The starting design was an antibody Fv set against the Lrp/AsnC ligand binding domain-containing protein of a Thermoplasmatota archaeon. Its heavy chain covered an acidic helix and the adjoining loop, while its light chain lay along a neighboring helical surface. All structures and binding effects described here came from calculation rather than experiment.

Target: MIKVENEEEYEEVLSSYYEGRGVSSLISLEIDTKEADGVAKDLADFDNVEDVLLVTGDVDLIVKARFKDYDHMKTFLTNEVSHFDGVEDVSSMMIVTTYKERGKLIEVEEDEEE

Starting design: VH: EVQLVESGGGLIQPGGSLRLSCVVSGFTIEGKRMSWIRQAPGKGLEWVSVIRASGGTDYADSVKGRFTISRDSSQNTLYLQMNSLRAEDTAVYYCARPRLPYRAWGQGTLVTVSS VL: DIQMTQSPSPLSASVGDRVTITCQASQDISGFLNWYQQKPGKAPKLLIHDADSLEAGVPSRFSGSGSGTDFTFTISSLQPEDIATYYCQQTLYKRYTFGGGTKVEIK

The two are predicted to dock like this:
Amino acid sequence: MIKVENEEEYEEVLSSYYEGRGVSSLISLEIDTKEADGVAKDLADFDNVEDVLLVTGDVDLIVKARFKDYDHMKTFLTNEVSHFDGVEDVSSMMIVTTYKERGKLIEVEEDEEE
Amino acid sequence: EVQLVESGGGLIQPGGSLRLSCVVSGFTIEGKRMSWIRQAPGKGLEWVSVIRASGGTDYADSVKGRFTISRDSSQNTLYLQMNSLRAEDTAVYYCARPRLPYRAWGQGTLVTVSS
Amino acid sequence: DIQMTQSPSPLSASVGDRVTITCQASQDISGFLNWYQQKPGKAPKLLIHDADSLEAGVPSRFSGSGSGTDFTFTISSLQPEDIATYYCQQTLYKRYTFGGGTKVEIK
């Protein structure tokens, strides 16, 4: 397991969440412009949401979140996110491997123990 | 230290109104989900209302139209305005922060609605 | 609204016993379920979040399992300080409803 160099940045909020288990996803949202700020604030307040970014382009928010498994993610998207006022489209990508995070290289070894 | 302190409970007749307050210290409630939960004497927990990070609100069917959740971020205080009170509203009312950071509950304030 | 059904209630057990409480949701809630402990005169305390994840500082004798509609809360070896009422709560749908509670007593 790779030790996170800036543990203080992950302290208390995410340090023990799912105990490092599970899957990460990058979620894209198209949202009615007047609702985007409210949706971003609500999403940022979920324990398993790591990043919420207002972006330019065809989508409005990019969200990085962690889930126990695929079913946990699917249920979150279909039953929480899709019901926010103003959400027009939701798509997601499962993150297979993280090579660098918050400016830190992540050591990727096939035989690394958790 | 995180503290949630409810107040404003008391004895009131059916049809009356009360406003509950929850003064929060140790974190800022602006931008954070906050909830009211109640417990009738000798009964279980019942979710009452939520105000979300966005300011959006929701209510249990049993109180919708009669209760209003709000917050004053400048005083770091959560409110529950309770109108048209009924005997079945008798309960201890808890203020809660249900999410990280600062998962916490207050100690509750008793509301008694009695003829 | 999601209905949450707990059993048994009440439950009597001896110190050292394995205690099991179940909670059933009226709809699929995946793993969006919390377990709380409430001692008399006190506010509830969160023990387990997301069905099986132990809250920080909670003793390891407490555990949870399940997904979908059926959930189980277990105390592996009941201690005297575990006398309390335990509640499940769904956290998927906006109205985070609770189960009816299970009062655990020492015989």
């Amino acid at each position: 397991m790779i030790k996170v160099e800036n543990e203080e940045e992950y302290e208390e909020v995410l340090s023990s969440y799912y105990e490092g288990r599970g899957v990460s996803s990058l979620i894209s949202l198209e949202i009615d412009t007047k609702e985007a700020d409210g949706v971003a604030k609500d999403l940022a307040d979920f324990d398993n949401v790591e990043d919420v970014l207002l972006v330019t382009g065809d989508v409005d928010l990019i969200v990085k979140a962690r889930f126990k498994d695929y079913d946990h993610m699917k249920t979150f998207l279909t039953n929480e996110v899709s019901h926010f006022d103003g959400v027009e489209d939701v798509s997601s990508m499962m993150i297979v491997t993280t090579y660098k995070e918050r400016g830190k290289l992540i050591e990727v070894e096939e035989d690394e123990e958790e | 230290e995180v503290q949630l302190v409810e107040s404003g409970g008391g004895l009131i007749q059916p049809g009356g109104s009360l406003r509950l307050s929850c003064v929060v210290s140790g974190f800022t409630i602006e931008g954070k989900r906050m909830s009211w939960i109640r417990q009738a004497p000798g009964k279980g927990l019942e979710w009452v209302s939520v105000i979300r990070a966005s300011g959006g609100t929701d209510y249990a069917d049993s109180v919708k139209g009669r209760f209003t959740i709000s917050r004053d971020s400048s005083q770091n205080t959560l409110y529950l305005q309770m109108n048209s009170l009924r005997a079945e509203d008798t309960a201890v009312y808890y203020c809660a922060r249900p999410r990280l950071p600062y998962r916490a509950w207050g100690q509750g304030t008793l509301v008694t609605v009695s003829s | 609204d999601i209905q949450m059904t707990q059993s048994p209630s009440p439950l009597s057990a001896s110190v050292g016993d394995r205690v099991t409480i179940t909670c059933q949701a009226s709809q699929d809630i995946s793993g969006f379920l919390n377990w709380y402990q409430q001692k008399p005169g006190k506010a509830p305390k969160l023990l387990i979040h997301d069905a099986d994840s132990l809250e920080a500082g909670v003793p390891s004798r407490f555990s949870g399992s399940g997904s979908g509609t059926d959930f189980t809360f277990t105390i592996s070896s009941l201690q005297p300080e575990d006398i309390a009422t335990y509640y499940c709560q769904q956290t998927l749908y906006k109205r985070y409803t609770f189960g009816g509670g299970t009062k655990v007593e020492i015989k």

Residues are numbered sequentially along each chain, not by an antibody scheme. Heavy-chain Arg52, Arg97 and Arg103 formed salt bridges with the target's Asp42, Asp45 and Asp47, respectively. Light-chain Phe32 rested against the target's His72, Thr75 and Phe76, and light-chain Asp50 and Asp52 met its Lys68. This design served as the first lead.

Heavy-chain R97V with light-chain D50K + D52G gave a far poorer predicted binder. The mutant could not be placed reliably on the target. It had given up Arg97's salt bridge to the target's Asp45 and Asp52's to Lys68, and it put a positive charge where Asp50 had touched Lys68. Lost charge complementarity was a plausible cause.

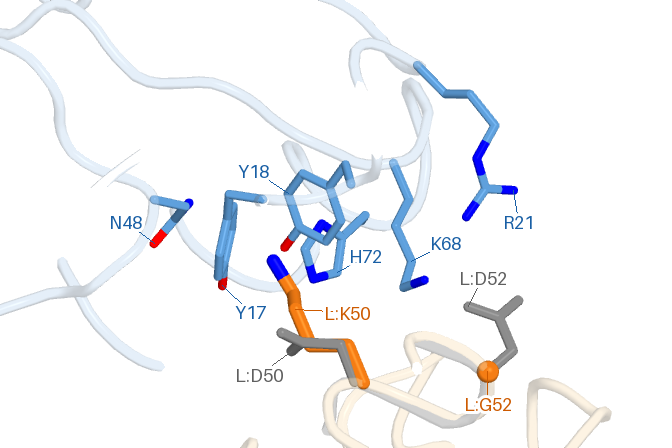
Light-chain D50K + D52G laid onto the earlier pose near the target's Tyr17, Tyr18 and Lys68, with old side chains gray, new ones orange and target residues blue. Only one of the repeated predictions is pictured each time, with dashes for its possible hydrogen bonds; a bond that most other predictions lack is treated as absent in the text.

Heavy-chain R52N + S54R with light-chain F32T scored far below the starting design. No dependable pose emerged. In CDR-H2, Arg52 and Ser54 had both bonded to the target's Asp42, with the small serine close against Gly38, where arginine may not have fitted. Threonine also lacked the broad face that Phe32 had offered the other helical surface.

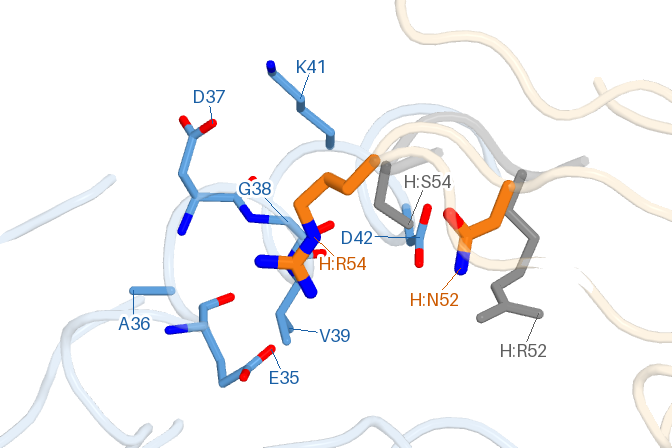
Heavy-chain R52N + S54R laid onto the earlier pose, beside the target's Gly38, Lys41 and Asp42.

Heavy-chain G31L + R99M with light-chain K94Q made predicted binding stronger, and this mutant became the current lead. Gly31 in CDR-H1 had only grazed the target's Asp45, whereas leucine lay against Lys41, whose long carbon stem can suit a nonpolar partner. Met99 kept the arginine's contacts with Phe46 and Asp47 but not Asp45. Gln94 reached Phe46, where the lysine had merely brushed Glu80 and His83. The added packing may have helped, though no swap was tested alone.

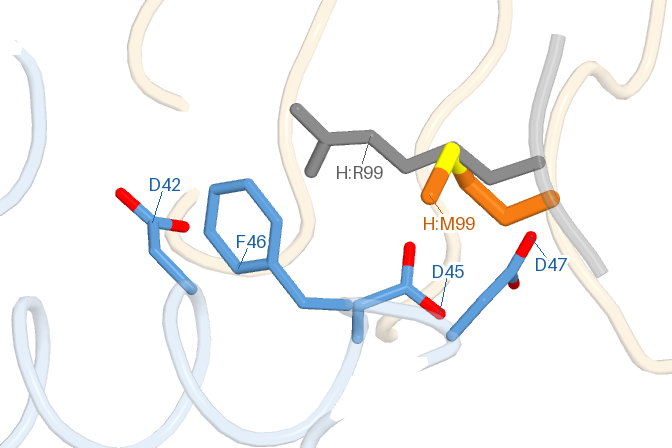
Heavy-chain R99M beside the target's Asp45, Phe46 and Asp47.

Heavy-chain M99R + P101E with light-chain F32Y was predicted to be very harmful relative to the current lead. Arg99 bonded to the backbone of the target's Asp45, but Glu101 brought a like charge near Asp47, which lost its bonds to heavy-chain Leu100 and Arg103. Tyr32 bonded to the His72 backbone and no longer packed against Thr75, suggesting that its hydroxyl had reseated the ring.

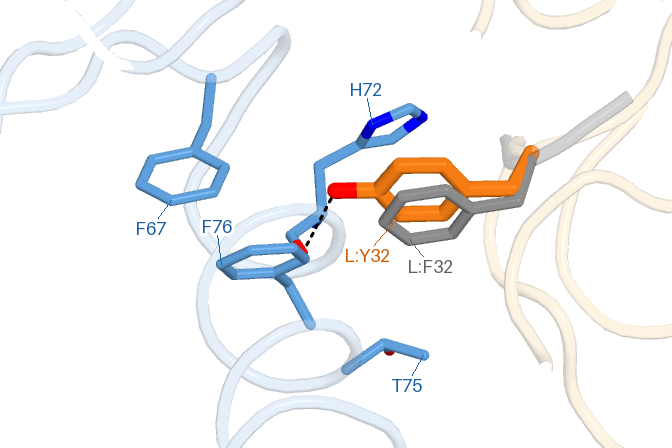
Light-chain F32Y among the target's His72, Thr75 and Phe76.

Heavy-chain L31Y with light-chain F32D was far inferior by the score. Tyr31 still lay against the target's Lys41, but Asp32 found no stable partner, abandoning His72, Thr75 and Phe76. The heavy chain's hold on Asp47 also loosened. A small charged group was probably a poor substitute for an aromatic ring on this partly nonpolar patch.

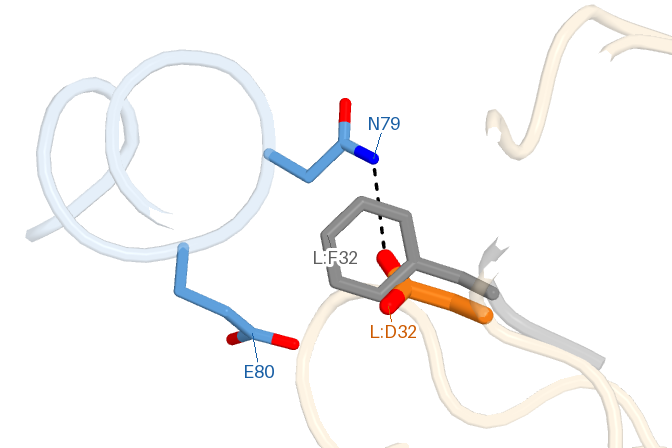
Light-chain F32D, with the old binder laid onto the new pose, near the target's Asn79 and Glu80.

Heavy-chain R33E + R103T with light-chain L92H left predicted binding much weaker. The mutant's placement was uncertain. Previously, Arg33 had touched the target's Asp45 and Phe46, Arg103 had paired with Asp47, and Leu92 had covered Thr75 and Asn79. Removing arginines and adding a glutamate opposite an acidic surface may have caused repulsion.

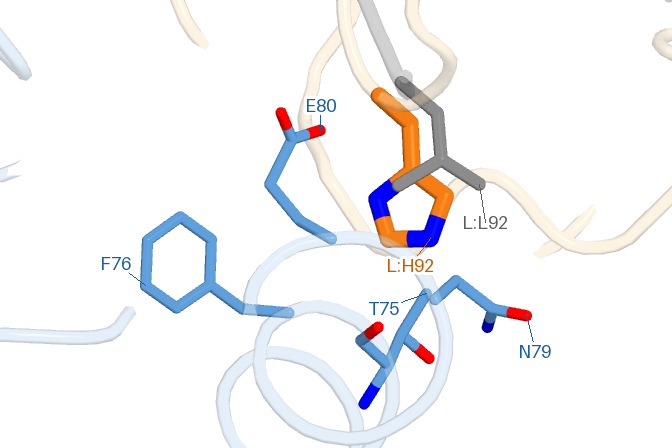
Light-chain L92H laid onto the earlier pose, by the target's Thr75 and Asn79.

Heavy-chain P101E with light-chain Y93G produced a better predicted binder, which replaced the current lead. Pro101 in CDR-H3 had made no lasting contact. Glu101 formed a backbone hydrogen bond to the target's Asp47, although its charge sat near Asp45. Heavy-chain Arg33 gained a salt bridge to Asp45, while Arg103 lost its bridge to Asp47. Gly93 in CDR-L3 gave up the tyrosine's packing on Asn79 but kept the backbone bond to Glu80. Both swaps may have let the loops settle more comfortably. Since P101E had also appeared in the poorly scoring F32Y mutant, that earlier loss now pointed more toward its companions.

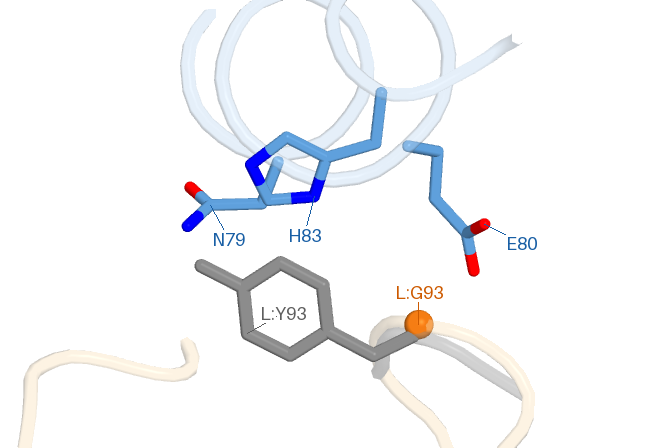
Light-chain Y93G beside the target's Asn79, Glu80 and His83.

Light-chain S30I + G31A + D52Q scored well below the new lead. Ile30 touched the target's Thr75 as serine had, and Ala31, like glycine, made only glancing contact. Gln52, however, lost the salt bridge to Lys68. Light-chain Phe32 also slipped off Phe76, and Leu92 off Asn79. Either the missing charge or extra bulk in CDR-L1 could have unsettled this side.

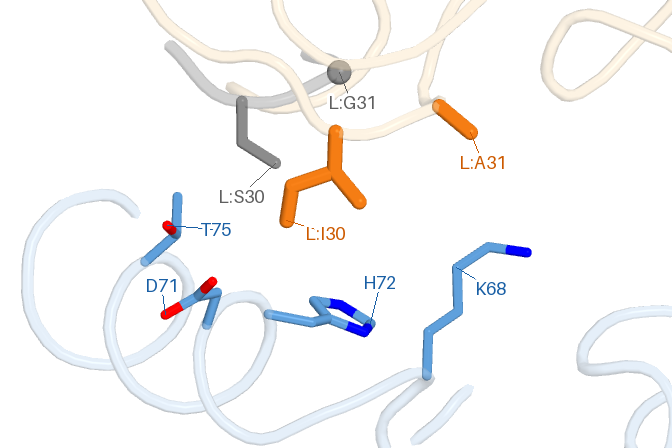
Light-chain S30I + G31A near the target's Lys68, His72 and Thr75.

Heavy-chain L31G with light-chain S53T + G93Y was a much poorer predicted binder. Returning to Gly31 removed the packing against the target's Lys41, and light-chain position 53 had no consistent contact with either side chain. Tyr93 hydrogen-bonded to Asn79 and packed against it and His83, in place of the backbone bond to Glu80. These new contacts did not rescue the mutant, which suggested that Leu31, Gly93 or both were valuable.

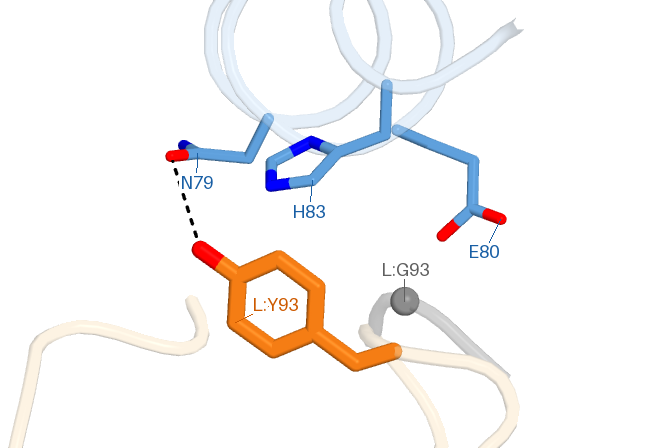
Light-chain G93Y against the target's Asn79 and His83, with Glu80 nearby.

Heavy-chain E101P with light-chain L92N + Q94G was inferior by the score. Proline lost the backbone bond to the target's Asp47, and heavy-chain Arg33 lost its salt bridge to Asp45. Asn92 hydrogen-bonded to Asn79 but left Thr75, while Gly94 no longer reached Phe46. The added polar bond apparently did not repay these losses.

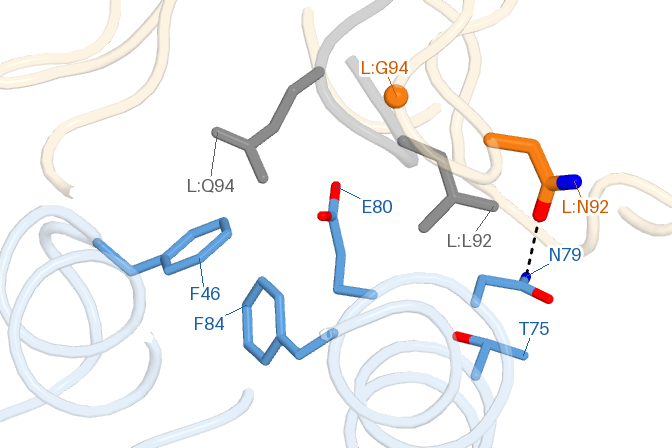
Light-chain L92N + Q94G near the target's Phe46, Thr75 and Asn79.

Light-chain A51L + L92F was predicted to be strongly harmful. Position 51 stayed peripheral, skimming the target's Met1 instead of Lys68, and Phe92 covered Thr75 and Asn79 just as leucine had. The losses lay elsewhere: light-chain Gly93 released Glu80, and heavy-chain Arg33 lost its Asp45 salt bridge and Phe46 packing. The larger side chains may have displaced the binder.

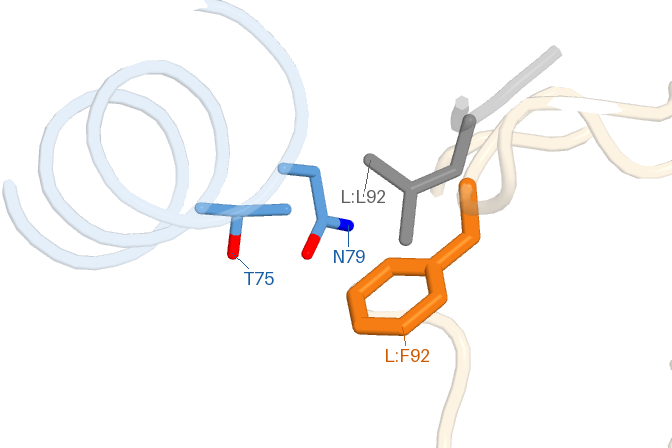
Light-chain L92F by the target's Thr75 and Asn79, with the old binder laid onto the new pose.

Heavy-chain R52T with light-chain A51D was predicted to be harmless, scoring about level with the current lead, which was retained. Thr52 replaced the salt bridge to the target's Asp42 with a hydrogen bond. Asp51 took over the salt bridge to Lys68 from light-chain Asp52, while Asp50 lost its backbone bond there. Both target residues thus kept a suitable partner, which may explain the tolerance.

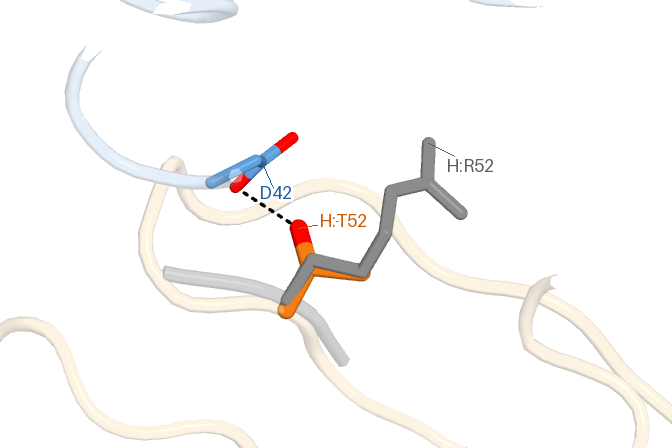
Heavy-chain R52T next to the target's Asp42.

Heavy-chain M99R with light-chain Q94K left predicted binding essentially unchanged and was not carried forward. Arg99 packed along the target's Asp45, Phe46 and Asp47 and bonded to the Asp45 backbone. Lys94 lost contact with Phe46, as did heavy-chain Arg33, which also lost its salt bridge. Because these reversions cost so little together, G31L became the likeliest source of the gain when all three had been introduced.

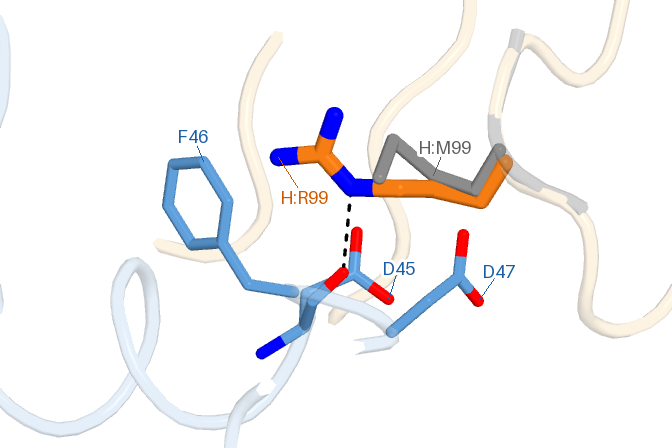
Heavy-chain M99R alongside the target's Asp45, Phe46 and Asp47.

Heavy-chain S54A with light-chain F32Y + L92F scored far below the current lead. Ala54 kept the backbone bond to the target's Asp42 but lacked serine's hydroxyl bond. Tyr32 hydrogen-bonded to His72 and came off Phe76, while Phe92 retained the leucine's partners. Heavy-chain Arg33 again lost its salt bridge and its Phe46 contact. Both aromatic swaps had appeared in earlier poor mutants, making them suspects without separating their effects.

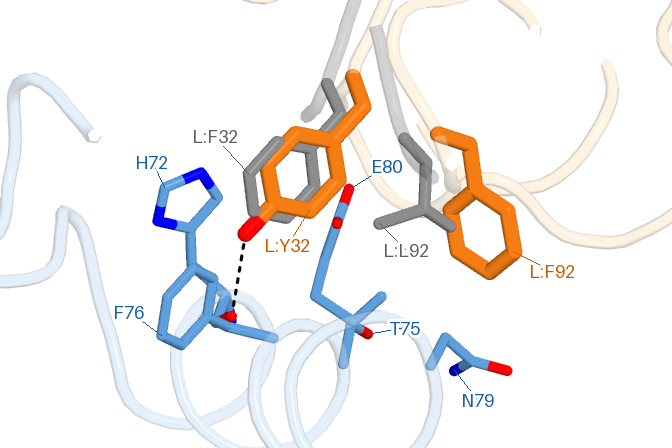
Light-chain F32Y + L92F along the target's His72, Thr75, Phe76 and Asn79.

Heavy-chain R33V with light-chain S30R made predicted binding far weaker. No trustworthy complex was obtained. Arg33 had tied together the target's Asp42, Asp45 and Phe46, a span that short, uncharged valine could hardly cover. Arginine might also have crowded the spot where Ser30 had met Thr75.

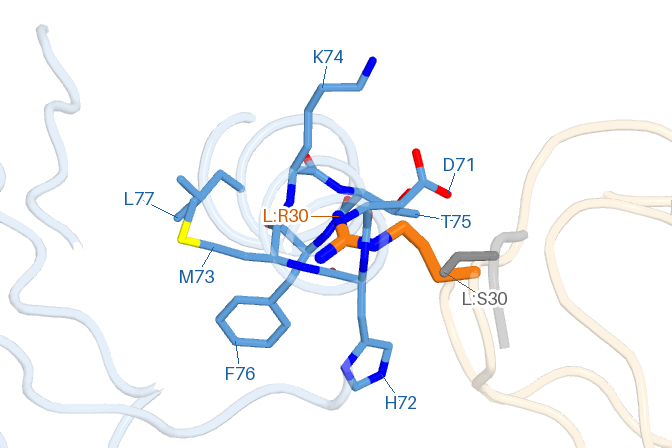
Light-chain S30R laid onto the earlier pose, near the target's Asp71, His72 and Thr75.

Heavy-chain R33M with light-chain Q94E was greatly inferior by the score. The binder shifted on the target. Met33 kept only the backbone bond to the target's Asp45, and Glu94 lost the glutamine's contact with Phe46. Methionine offered length without charge or side-chain hydrogen-bond donors, so arginine's polar tip may have mattered, although an extra acid near this acidic surface could also have hurt.

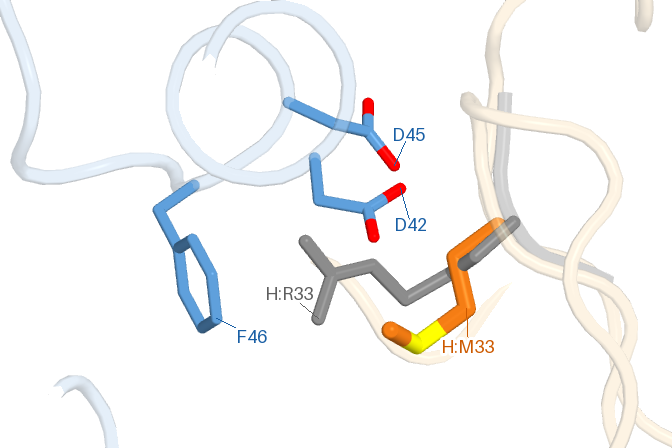
Heavy-chain R33M facing the target's Asp42, Asp45 and Phe46.

The best design overall carried heavy-chain G31L + R99M + P101E and light-chain Y93G + K94Q. It scored far above the starting design, and its interface was predicted with confidence.

Final design: VH: EVQLVESGGGLIQPGGSLRLSCVVSGFTIELKRMSWIRQAPGKGLEWVSVIRASGGTDYADSVKGRFTISRDSSQNTLYLQMNSLRAEDTAVYYCARPMLEYRAWGQGTLVTVSS VL: DIQMTQSPSPLSASVGDRVTITCQASQDISGFLNWYQQKPGKAPKLLIHDADSLEAGVPSRFSGSGSGTDFTFTISSLQPEDIATYYCQQTLGQRYTFGGGTKVEIK

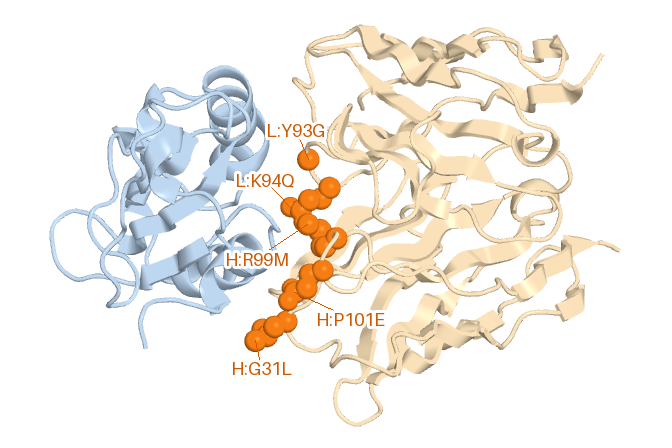
The whole final complex, with the target pale blue, the binder pale orange and side chains that differ from the start as orange spheres.

On the target's acidic side, the predictions favored arginines at heavy-chain 33 and 97 facing Asp45, hydrogen-bonding side chains at heavy-chain 52 and 54 for Asp42, and leucine at heavy-chain 31 against Lys41. Heavy-chain 99 accepted methionine or arginine beside Phe46, while the backbone of Leu100 and Glu101 held Asp47. On the other side, they favored phenylalanine at light-chain 32 over His72, Thr75 and Phe76, leucine at 92 over Thr75 and Asn79, glycine at 93 by Glu80, and an aspartate at 51 or 52 for Lys68.

The changes to avoid, by these predictions, were replacing heavy-chain Arg33, making light-chain 32 more polar, enlarging light-chain 30 or 92, and stripping the acidic partners from the target's Lys68. Since every mutant combined swaps, these preferences remained inferences, firmest where the same position gave the same result in different company.